Mutating a minibinder against a Panicum virgatum protein

The target is the bifunctional inhibitor/plant lipid transfer protein/seed storage helical domain-containing protein of Panicum virgatum.

Target sequence: MATIKLILQLLVYTSVFTISTVHQVCGDKAKGYVVKRCFNFIKNGGAYRSPDHYCLMACTTSNMISICCGMTAKDQKKISMAKFVCLAQECGQPVPPGTKCASYTVPTPFSCTISITKGAQP

Starting binder sequence: PDELLEEFLRAAERLNPGDPEEVERFVDEWYERLRRELEESPDPYDDDGGYDEEEVRFFFRALLAEAARRGKVSEETLRRVAEVLERRMRQ

Predicted starting complex, target first:
Amino acid sequence: MATIKLILQLLVYTSVFTISTVHQVCGDKAKGYVVKRCFNFIKNGGAYRSPDHYCLMACTTSNMISICCGMTAKDQKKISMAKFVCLAQECGQPVPPGTKCASYTVPTPFSCTISITKGAQP
Amino acid sequence: PDELLEEFLRAAERLNPGDPEEVERFVDEWYERLRRELEESPDPYDDDGGYDEEEVRFFFRALLAEAARRGKVSEETLRRVAEVLERRMRQ
Repeated sequence: MATIKLILQLLVYTSVFTISTVHQVCGDKAKGYVVKRCFNFIKNGGAYRSPDHYCLMACTTSNMISICCGMTAKDQKKISMAKFVCLAQECGQPVPPGTKCASYTVPTPFSCTISITKGAQP
Repeated sequence: PDELLEEFLRAAERLNPGDPEEVERFVDEWYERLRRELEESPDPYDDDGGYDEEEVRFFFRALLAEAARRGKVSEETLRRVAEVLERRMRQ
């Protein structure tokens, strides 16, 4: 009975943590998938809001730090990096303050309820 | 929306993991269904005409993870489907 939860955690951990904990890799093949599923929650403009179920499914099963690191300047014209970091936190992959995500550095301090919703959007 | 997930759950609940041909057919059918869903989704960049087969695999795995979380699909079914999905991606 408890093995289903363990298998889910192992599948997520082996896909995400093996890559992330062994060495820092920029870019991830799941980027297109995550951006498509989550665009309405991470696009520039407006306040951050909690993602829907399909966006959460995408981001919890993907390496959000590697995707963040692989965001280009072209991506950032359409995607708020602050919202992306906030989404990563909601997906159980918090990005520590001071971490560089491509050209974006996570502020110190950082809070999704304070930093994002107070019009820090580009 | 949730309609796709609910269809997936119903189909997976009925799947016999001990019948390899049934598992293969399930994966082939759902892989193509998910590919179409991703191809028909608006592309937020509009300049990326292509689409990595890995995106379909990630979508499929996300559905499997949710099926497992809900507890309606057996562990063996989930494992068999995942194994076939991985094999398909290497071809």

All structures and binding effects described here come from computation rather than experiment.

Round 1. In the binder, glutamate 3 changes to lysine in helix 1, and arginine 61 to methionine in helix 3. The starting design has no reliable placement on the target, so neither has known partners. The variant underperforms in silico. Its placement is also uncertain, leaving no contacts to explain why.

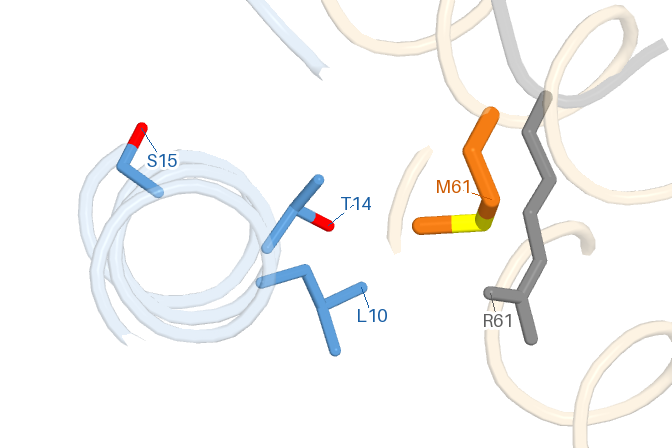
Arginine 61 to methionine near target Leu10, Thr14 and Ser15, with the old side chain gray, the new one orange and target residues blue. Dashes in these pictures mark polar contacts in a single prediction; the discussion ignores those that don't recur across predictions.

Round 2. Glutamate 3 becomes methionine and glutamate 55, in helix 3, becomes arginine, removing two acids with no assigned contacts. The pair is predicted to weaken binding. No dependable complex emerges to show which mutation matters.

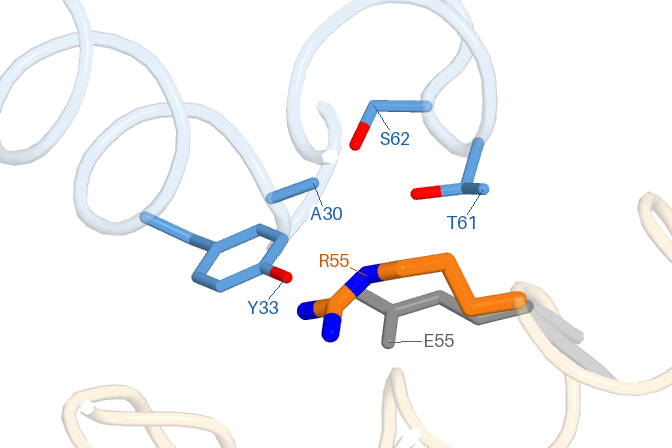
Glutamate 55 to arginine near target Ala30, Tyr33, Thr61 and Ser62, with the old binder overlaid on the new pose.

Round 3. Two loop residues without established partners change: serine 41 to glutamate and valine 73 to methionine. Predicted binding stays about level, and neither mutation is kept. Glu41 lies against target Lys36 and Arg37, forming a salt bridge with the latter, while Met73 finds no lasting partner. An acid suits this basic patch, but the pair brings no net gain.

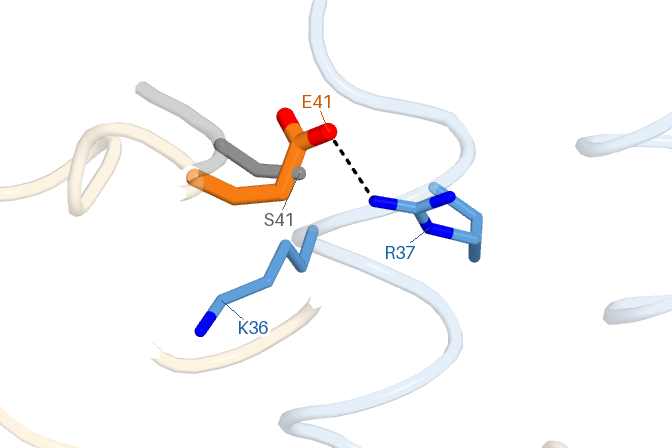
Serine 41 to glutamate beside target Lys36 and Arg37.

Round 4. The mutations are aspartate 2 to methionine, at the N-terminal end, and arginine 70 to tyrosine, in helix 3. Neither charged original has a known contact. This design comes out behind in the prediction, with no settled position from which to infer a cause.

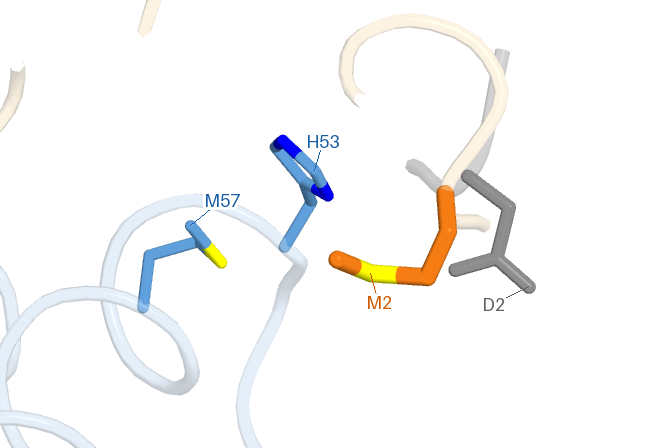
Aspartate 2 to methionine near target His53 and Met57, with the old binder overlaid on the new pose.

Round 5. Helix 3, whose partners are undefined, receives phenylalanine 58 to methionine and leucine 63 to proline. Together they are expected to reduce affinity. Docking remains uncertain, but proline lacks the backbone hydrogen a helix needs and may distort this one.

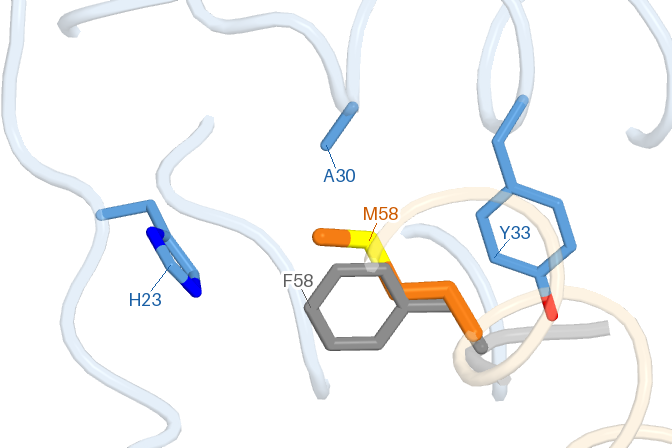
Phenylalanine 58 to methionine near target His23, Ala30 and Tyr33, with the old binder overlaid on the new pose.

Round 6. Glutamate 55 shortens to aspartate and alanine 65 to glycine, both in helix 3 and without assigned contacts. The combination is expected to hurt. No trustworthy interface appears; glycine may loosen the helix, though its effect is not isolated.

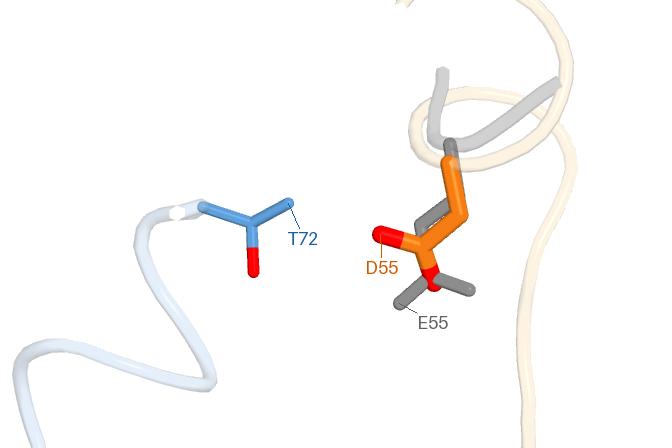
Glutamate 55 to aspartate near target Thr72, with the old binder overlaid on the new pose.

Round 7. In the loop before helix 3, where contacts are unresolved, proline 44 becomes glutamine and tyrosine 45 becomes aspartate. The variant underperforms the starting design in silico. Its binding mode is unclear, although losing a rigid residue and an aromatic ring could leave the loop less able to pack.

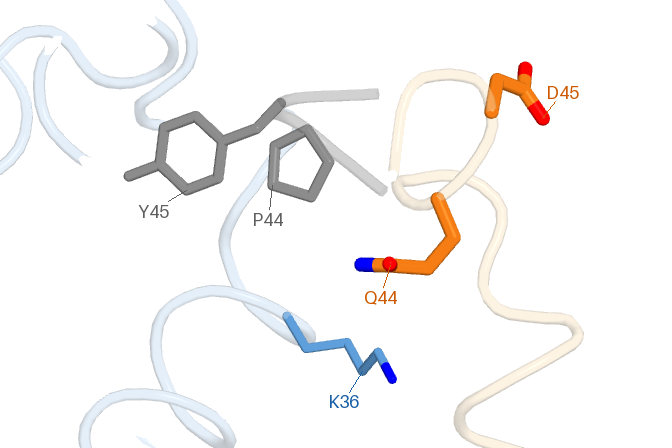
Tyrosine 45 to aspartate and proline 44 to glutamine near target Lys36, with the old binder overlaid on the new pose.

Round 8. Loop serine 41 changes to lysine, and glutamate 75 in helix 4 to tyrosine; neither has a defined partner. Weaker binding is predicted. The variant cannot be placed reliably, so repulsion between Lys41 and the basic patch seen in round 3 is only a possibility.

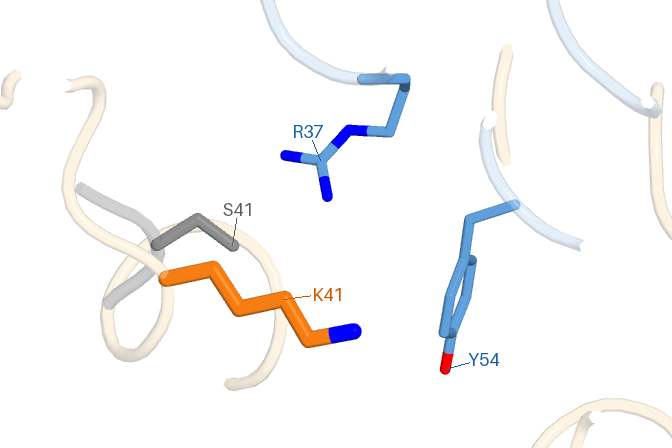
Serine 41 to lysine near target Arg37 and Tyr54.

Round 9. Proline 1 and leucine 4, at the start of the chain and with no known contacts, each become isoleucine. The prediction puts this design behind. It yields no credible docking, and the loss goes unexplained.

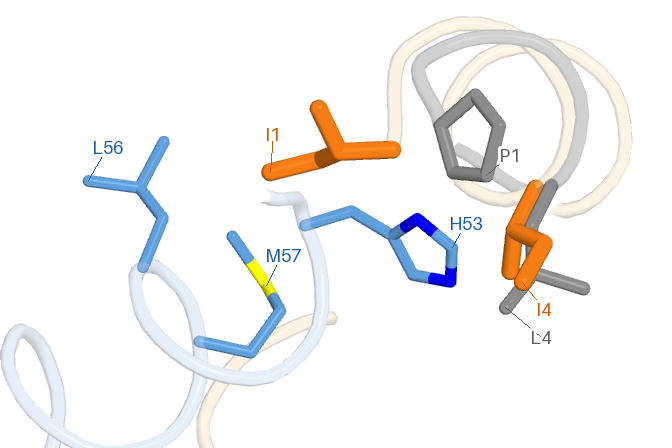
Proline 1 and leucine 4 to isoleucine near target His53, Leu56 and Met57, with the old binder overlaid on the new pose.

Round 10. Loop tyrosine 51 becomes tryptophan, and alanine 65 in helix 3 becomes valine, again with no original partners to compare. The pair is predicted to strengthen binding, and this becomes the best design so far. The binder now has a defined position: Val65 rests against target Ile7, Leu10 and Thr61, while Trp51 grazes target Lys36. Valine plausibly fills a nonpolar patch better than alanine, but the two mutations share the credit.

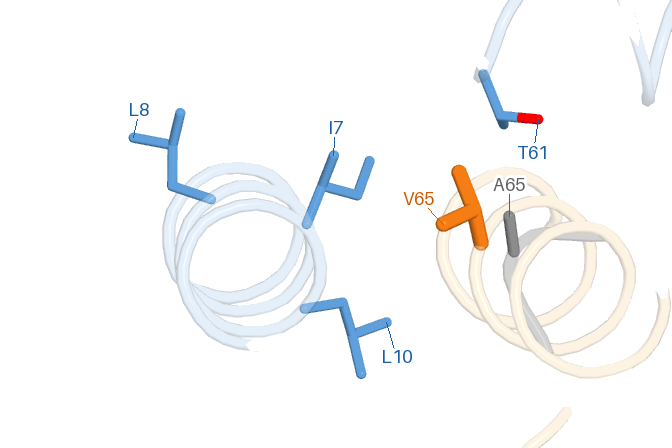
Alanine 65 to valine among target Ile7, Leu8, Leu10 and Thr61.

Round 11. With Trp51 and Val65 in place, phenylalanine 59 changes to lysine and alanine 62 to asparagine. On helix 3, Phe59 packs against target Tyr33 and Tyr54, and Ala62 against target Met57. The mutations are expected to reduce affinity sharply. The defined pose disappears, probably because charged and polar groups fit poorly against aromatic rings and methionine.

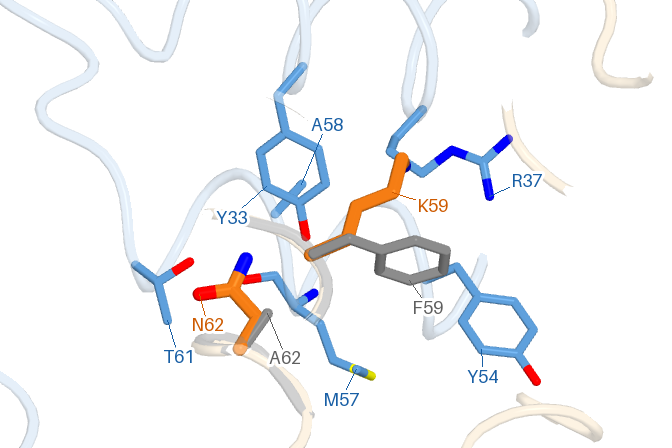
Alanine 62 to asparagine and phenylalanine 59 to lysine near target Tyr33, Tyr54 and Met57, with the variant overlaid on the earlier pose.

Round 12. Arginine 57 and glutamate 66 each become proline in helix 3. Arg57 leans on target Phe17, and Glu66 just brushes target His53 and Met57. The variant comes out far behind in the prediction. It has no stable placement, and two prolines likely disrupt the helix that presents the nonpolar contacts.

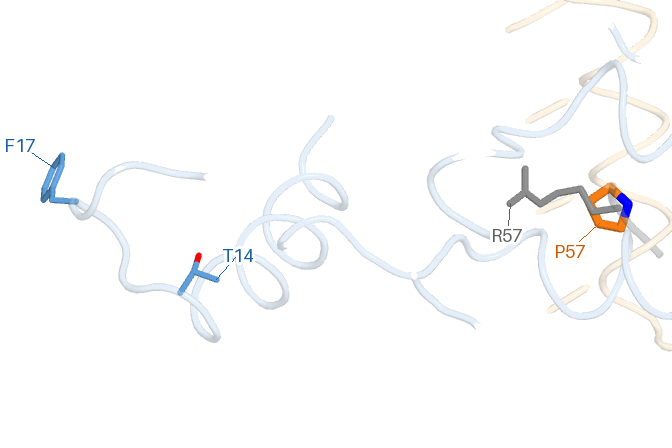
Arginine 57 to proline near target Thr14 and Phe17.

Round 13. Phenylalanine 59, against the two target tyrosines, changes to methionine, and arginine 61 to glutamine. Arg61 packs against target Thr14 and Thr61, hydrogen bonding to the former and to the backbone of the latter. Binding is predicted to weaken greatly. The complex becomes uncertain, perhaps because methionine cannot replace a flat ring, or because glutamine lacks arginine's reach.

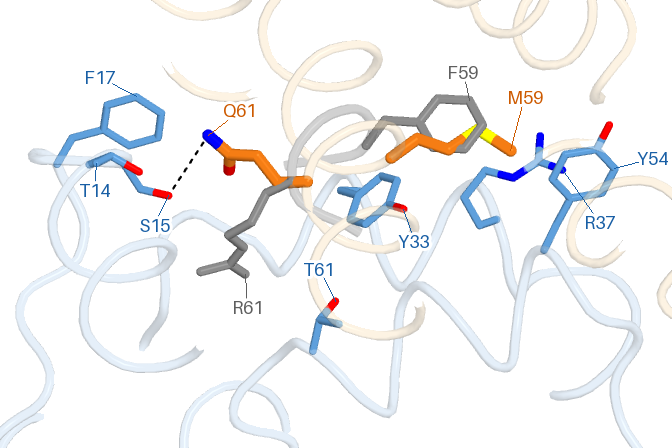
Arginine 61 to glutamine and phenylalanine 59 to methionine near target Thr14, Tyr33, Tyr54 and Thr61.

Round 14. Glutamate 3 becomes alanine, and glutamate 54 in helix 3 becomes arginine. Glu3 has no persistent partner, and Glu54 only skims target Lys29. The design underperforms badly in silico and loses its clear placement. Such light contacts hardly explain this, though extra positive charge may be unwelcome near a lysine-rich surface.

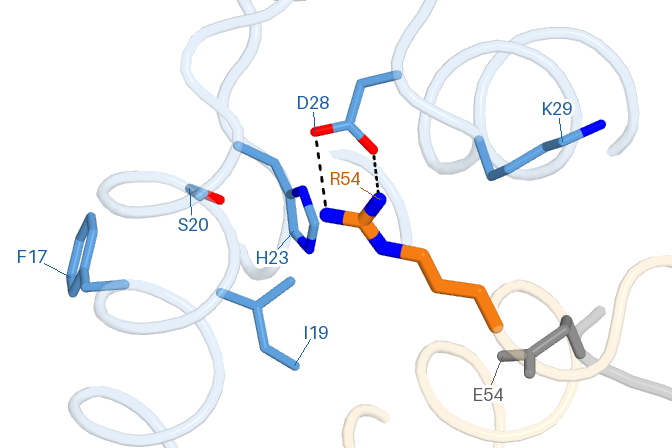
Glutamate 54 to arginine near target Phe17, His23, Asp28 and Lys29.

Round 15. Valine 65, against target Ile7, Leu10 and Thr61, grows to leucine. Arginine 79 in helix 4, hydrogen bonded to target Gln9, changes to histidine. These mutations are expected to hurt. No reliable pose remains; leucine may crowd the site, or histidine may fall short of Gln9.

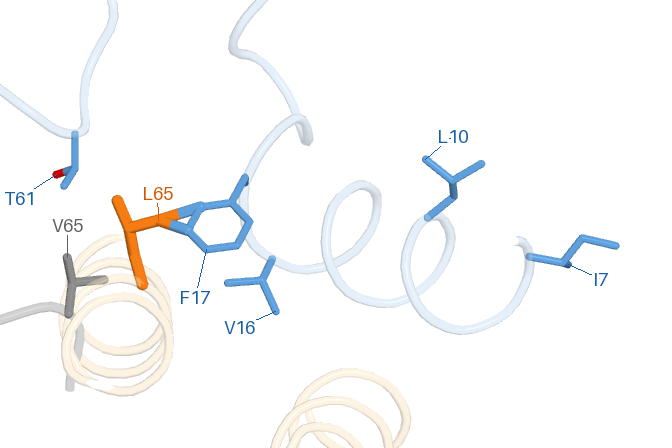
Valine 65 to leucine near target Ile7, Leu10, Phe17 and Thr61.

Round 16. Loop aspartate 43 becomes asparagine, and glutamate 55 becomes aspartate. Asp43 lightly touches target Lys36; Glu55 packs against target Gly32, Tyr33 and Lys36 and forms a salt bridge with that lysine. The pair is expected to enhance affinity greatly, making a new best design so far. Asn43 now packs against Lys36, and Asp55 keeps the salt bridge and the Tyr33 contact while leaving Gly32. Binder Tyr45 gains packing with target Lys36, Phe39 and Lys78. The binder gives up Asp2's contact with target His53, Ser41's hydrogen bond to target Arg37, and Pro44's backbone hydrogen bond to target Lys78. The shorter acid and neutral amide may let the loop settle closer around Lys36. Neither is tested alone, and Asp55 also appears in the losing pair of round 6, so context probably matters.

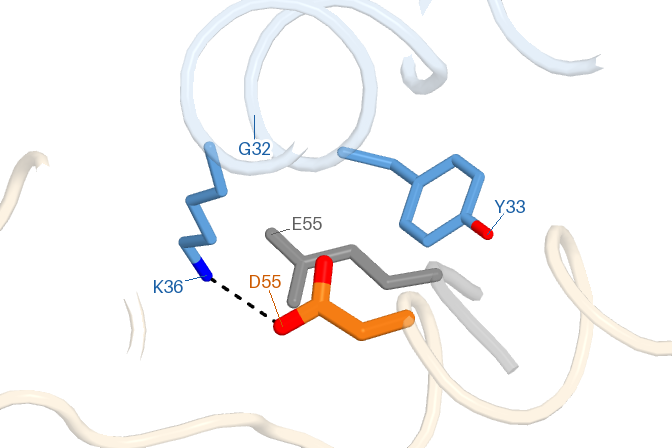
Glutamate 55 to aspartate beside target Gly32, Tyr33 and Lys36.

Round 17. With Asn43 and Asp55 carried forward, serine 41 changes to phenylalanine and arginine 79 to leucine. Neither original now touches the target consistently. The prediction places the variant far behind. Its docking is no longer defined, which lost contacts cannot explain; new exposed nonpolar groups might unsettle the binder.

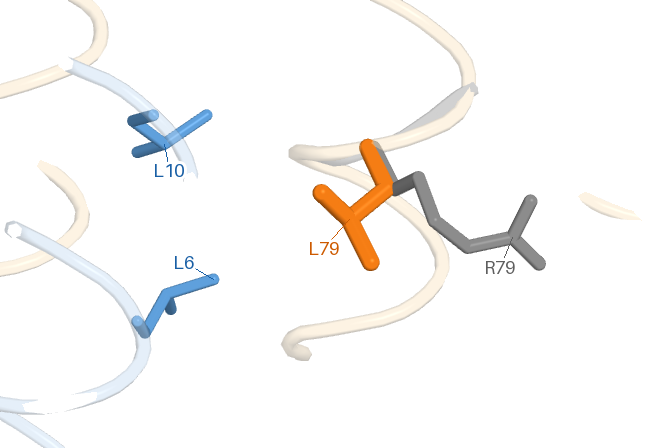
Arginine 79 to leucine near target Leu6 and Leu10, with the variant overlaid on the earlier pose.

Round 18. Serine 41 to phenylalanine is now paired with glutamate 75 to alanine, both at positions without lasting target contacts. Much weaker binding is predicted, and the pose again becomes uncertain. Phe41 is common to this round and the previous one, suggesting that a bulky ring disturbs the loop, though it is never tested alone.

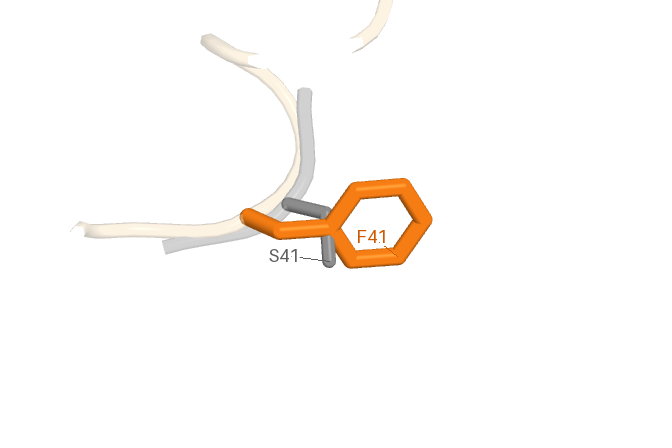
Serine 41 to phenylalanine, with the variant overlaid on the earlier pose and no target residue close enough to draw.

The best design overall comes from round 16 and carries Asn43, Trp51, Asp55 and Val65. It far outperforms the start in silico and has a confidently modelled interface.

Final binder sequence: PDELLEEFLRAAERLNPGDPEEVERFVDEWYERLRRELEESPNPYDDDGGWDEEDVRFFFRALLVEAARRGKVSEETLRRVAEVLERRMRQ

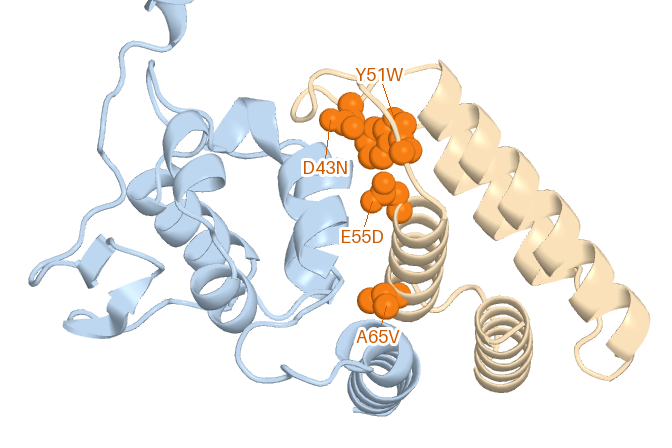
The final complex, with the target pale blue, the binder pale orange and the side chains that differ from the start as orange spheres.

The predictions favor a binder that surrounds target Lys36 with acids and rings. Binder Asp46, Asp52 and Asp55 form salt bridges to it, while Asn43, Tyr45 and Trp51 pack against it. Trp51 also meets target Tyr33 and Arg37. Beside binder Pro44, which rests on target Phe39, Tyr45 uses both sides of its chemistry: it packs against target Val35, Phe39, Lys78 and Ile79 and hydrogen bonds to target Asp75, with a further backbone hydrogen bond to Lys78.

Along helix 3, the predictions favor aromatic residues followed by smaller nonpolar ones. Phe58 covers target Lys29, Ala30 and Tyr33, and Phe59 meets target Tyr33 and Tyr54. Ala62 and Leu63 lie against target Met57, and Val65 against target Thr61. Outside this helix, binder Pro1 adds a contact with target His53.

The predictions disfavor proline or glycine within helix 3, replacing Phe59 or Arg61, a polar side chain at 62, leucine at 65, positive charge at 41, 54 or 55, and phenylalanine at 41. Because every mutation comes with a second one, these cautions are inferences from pairs.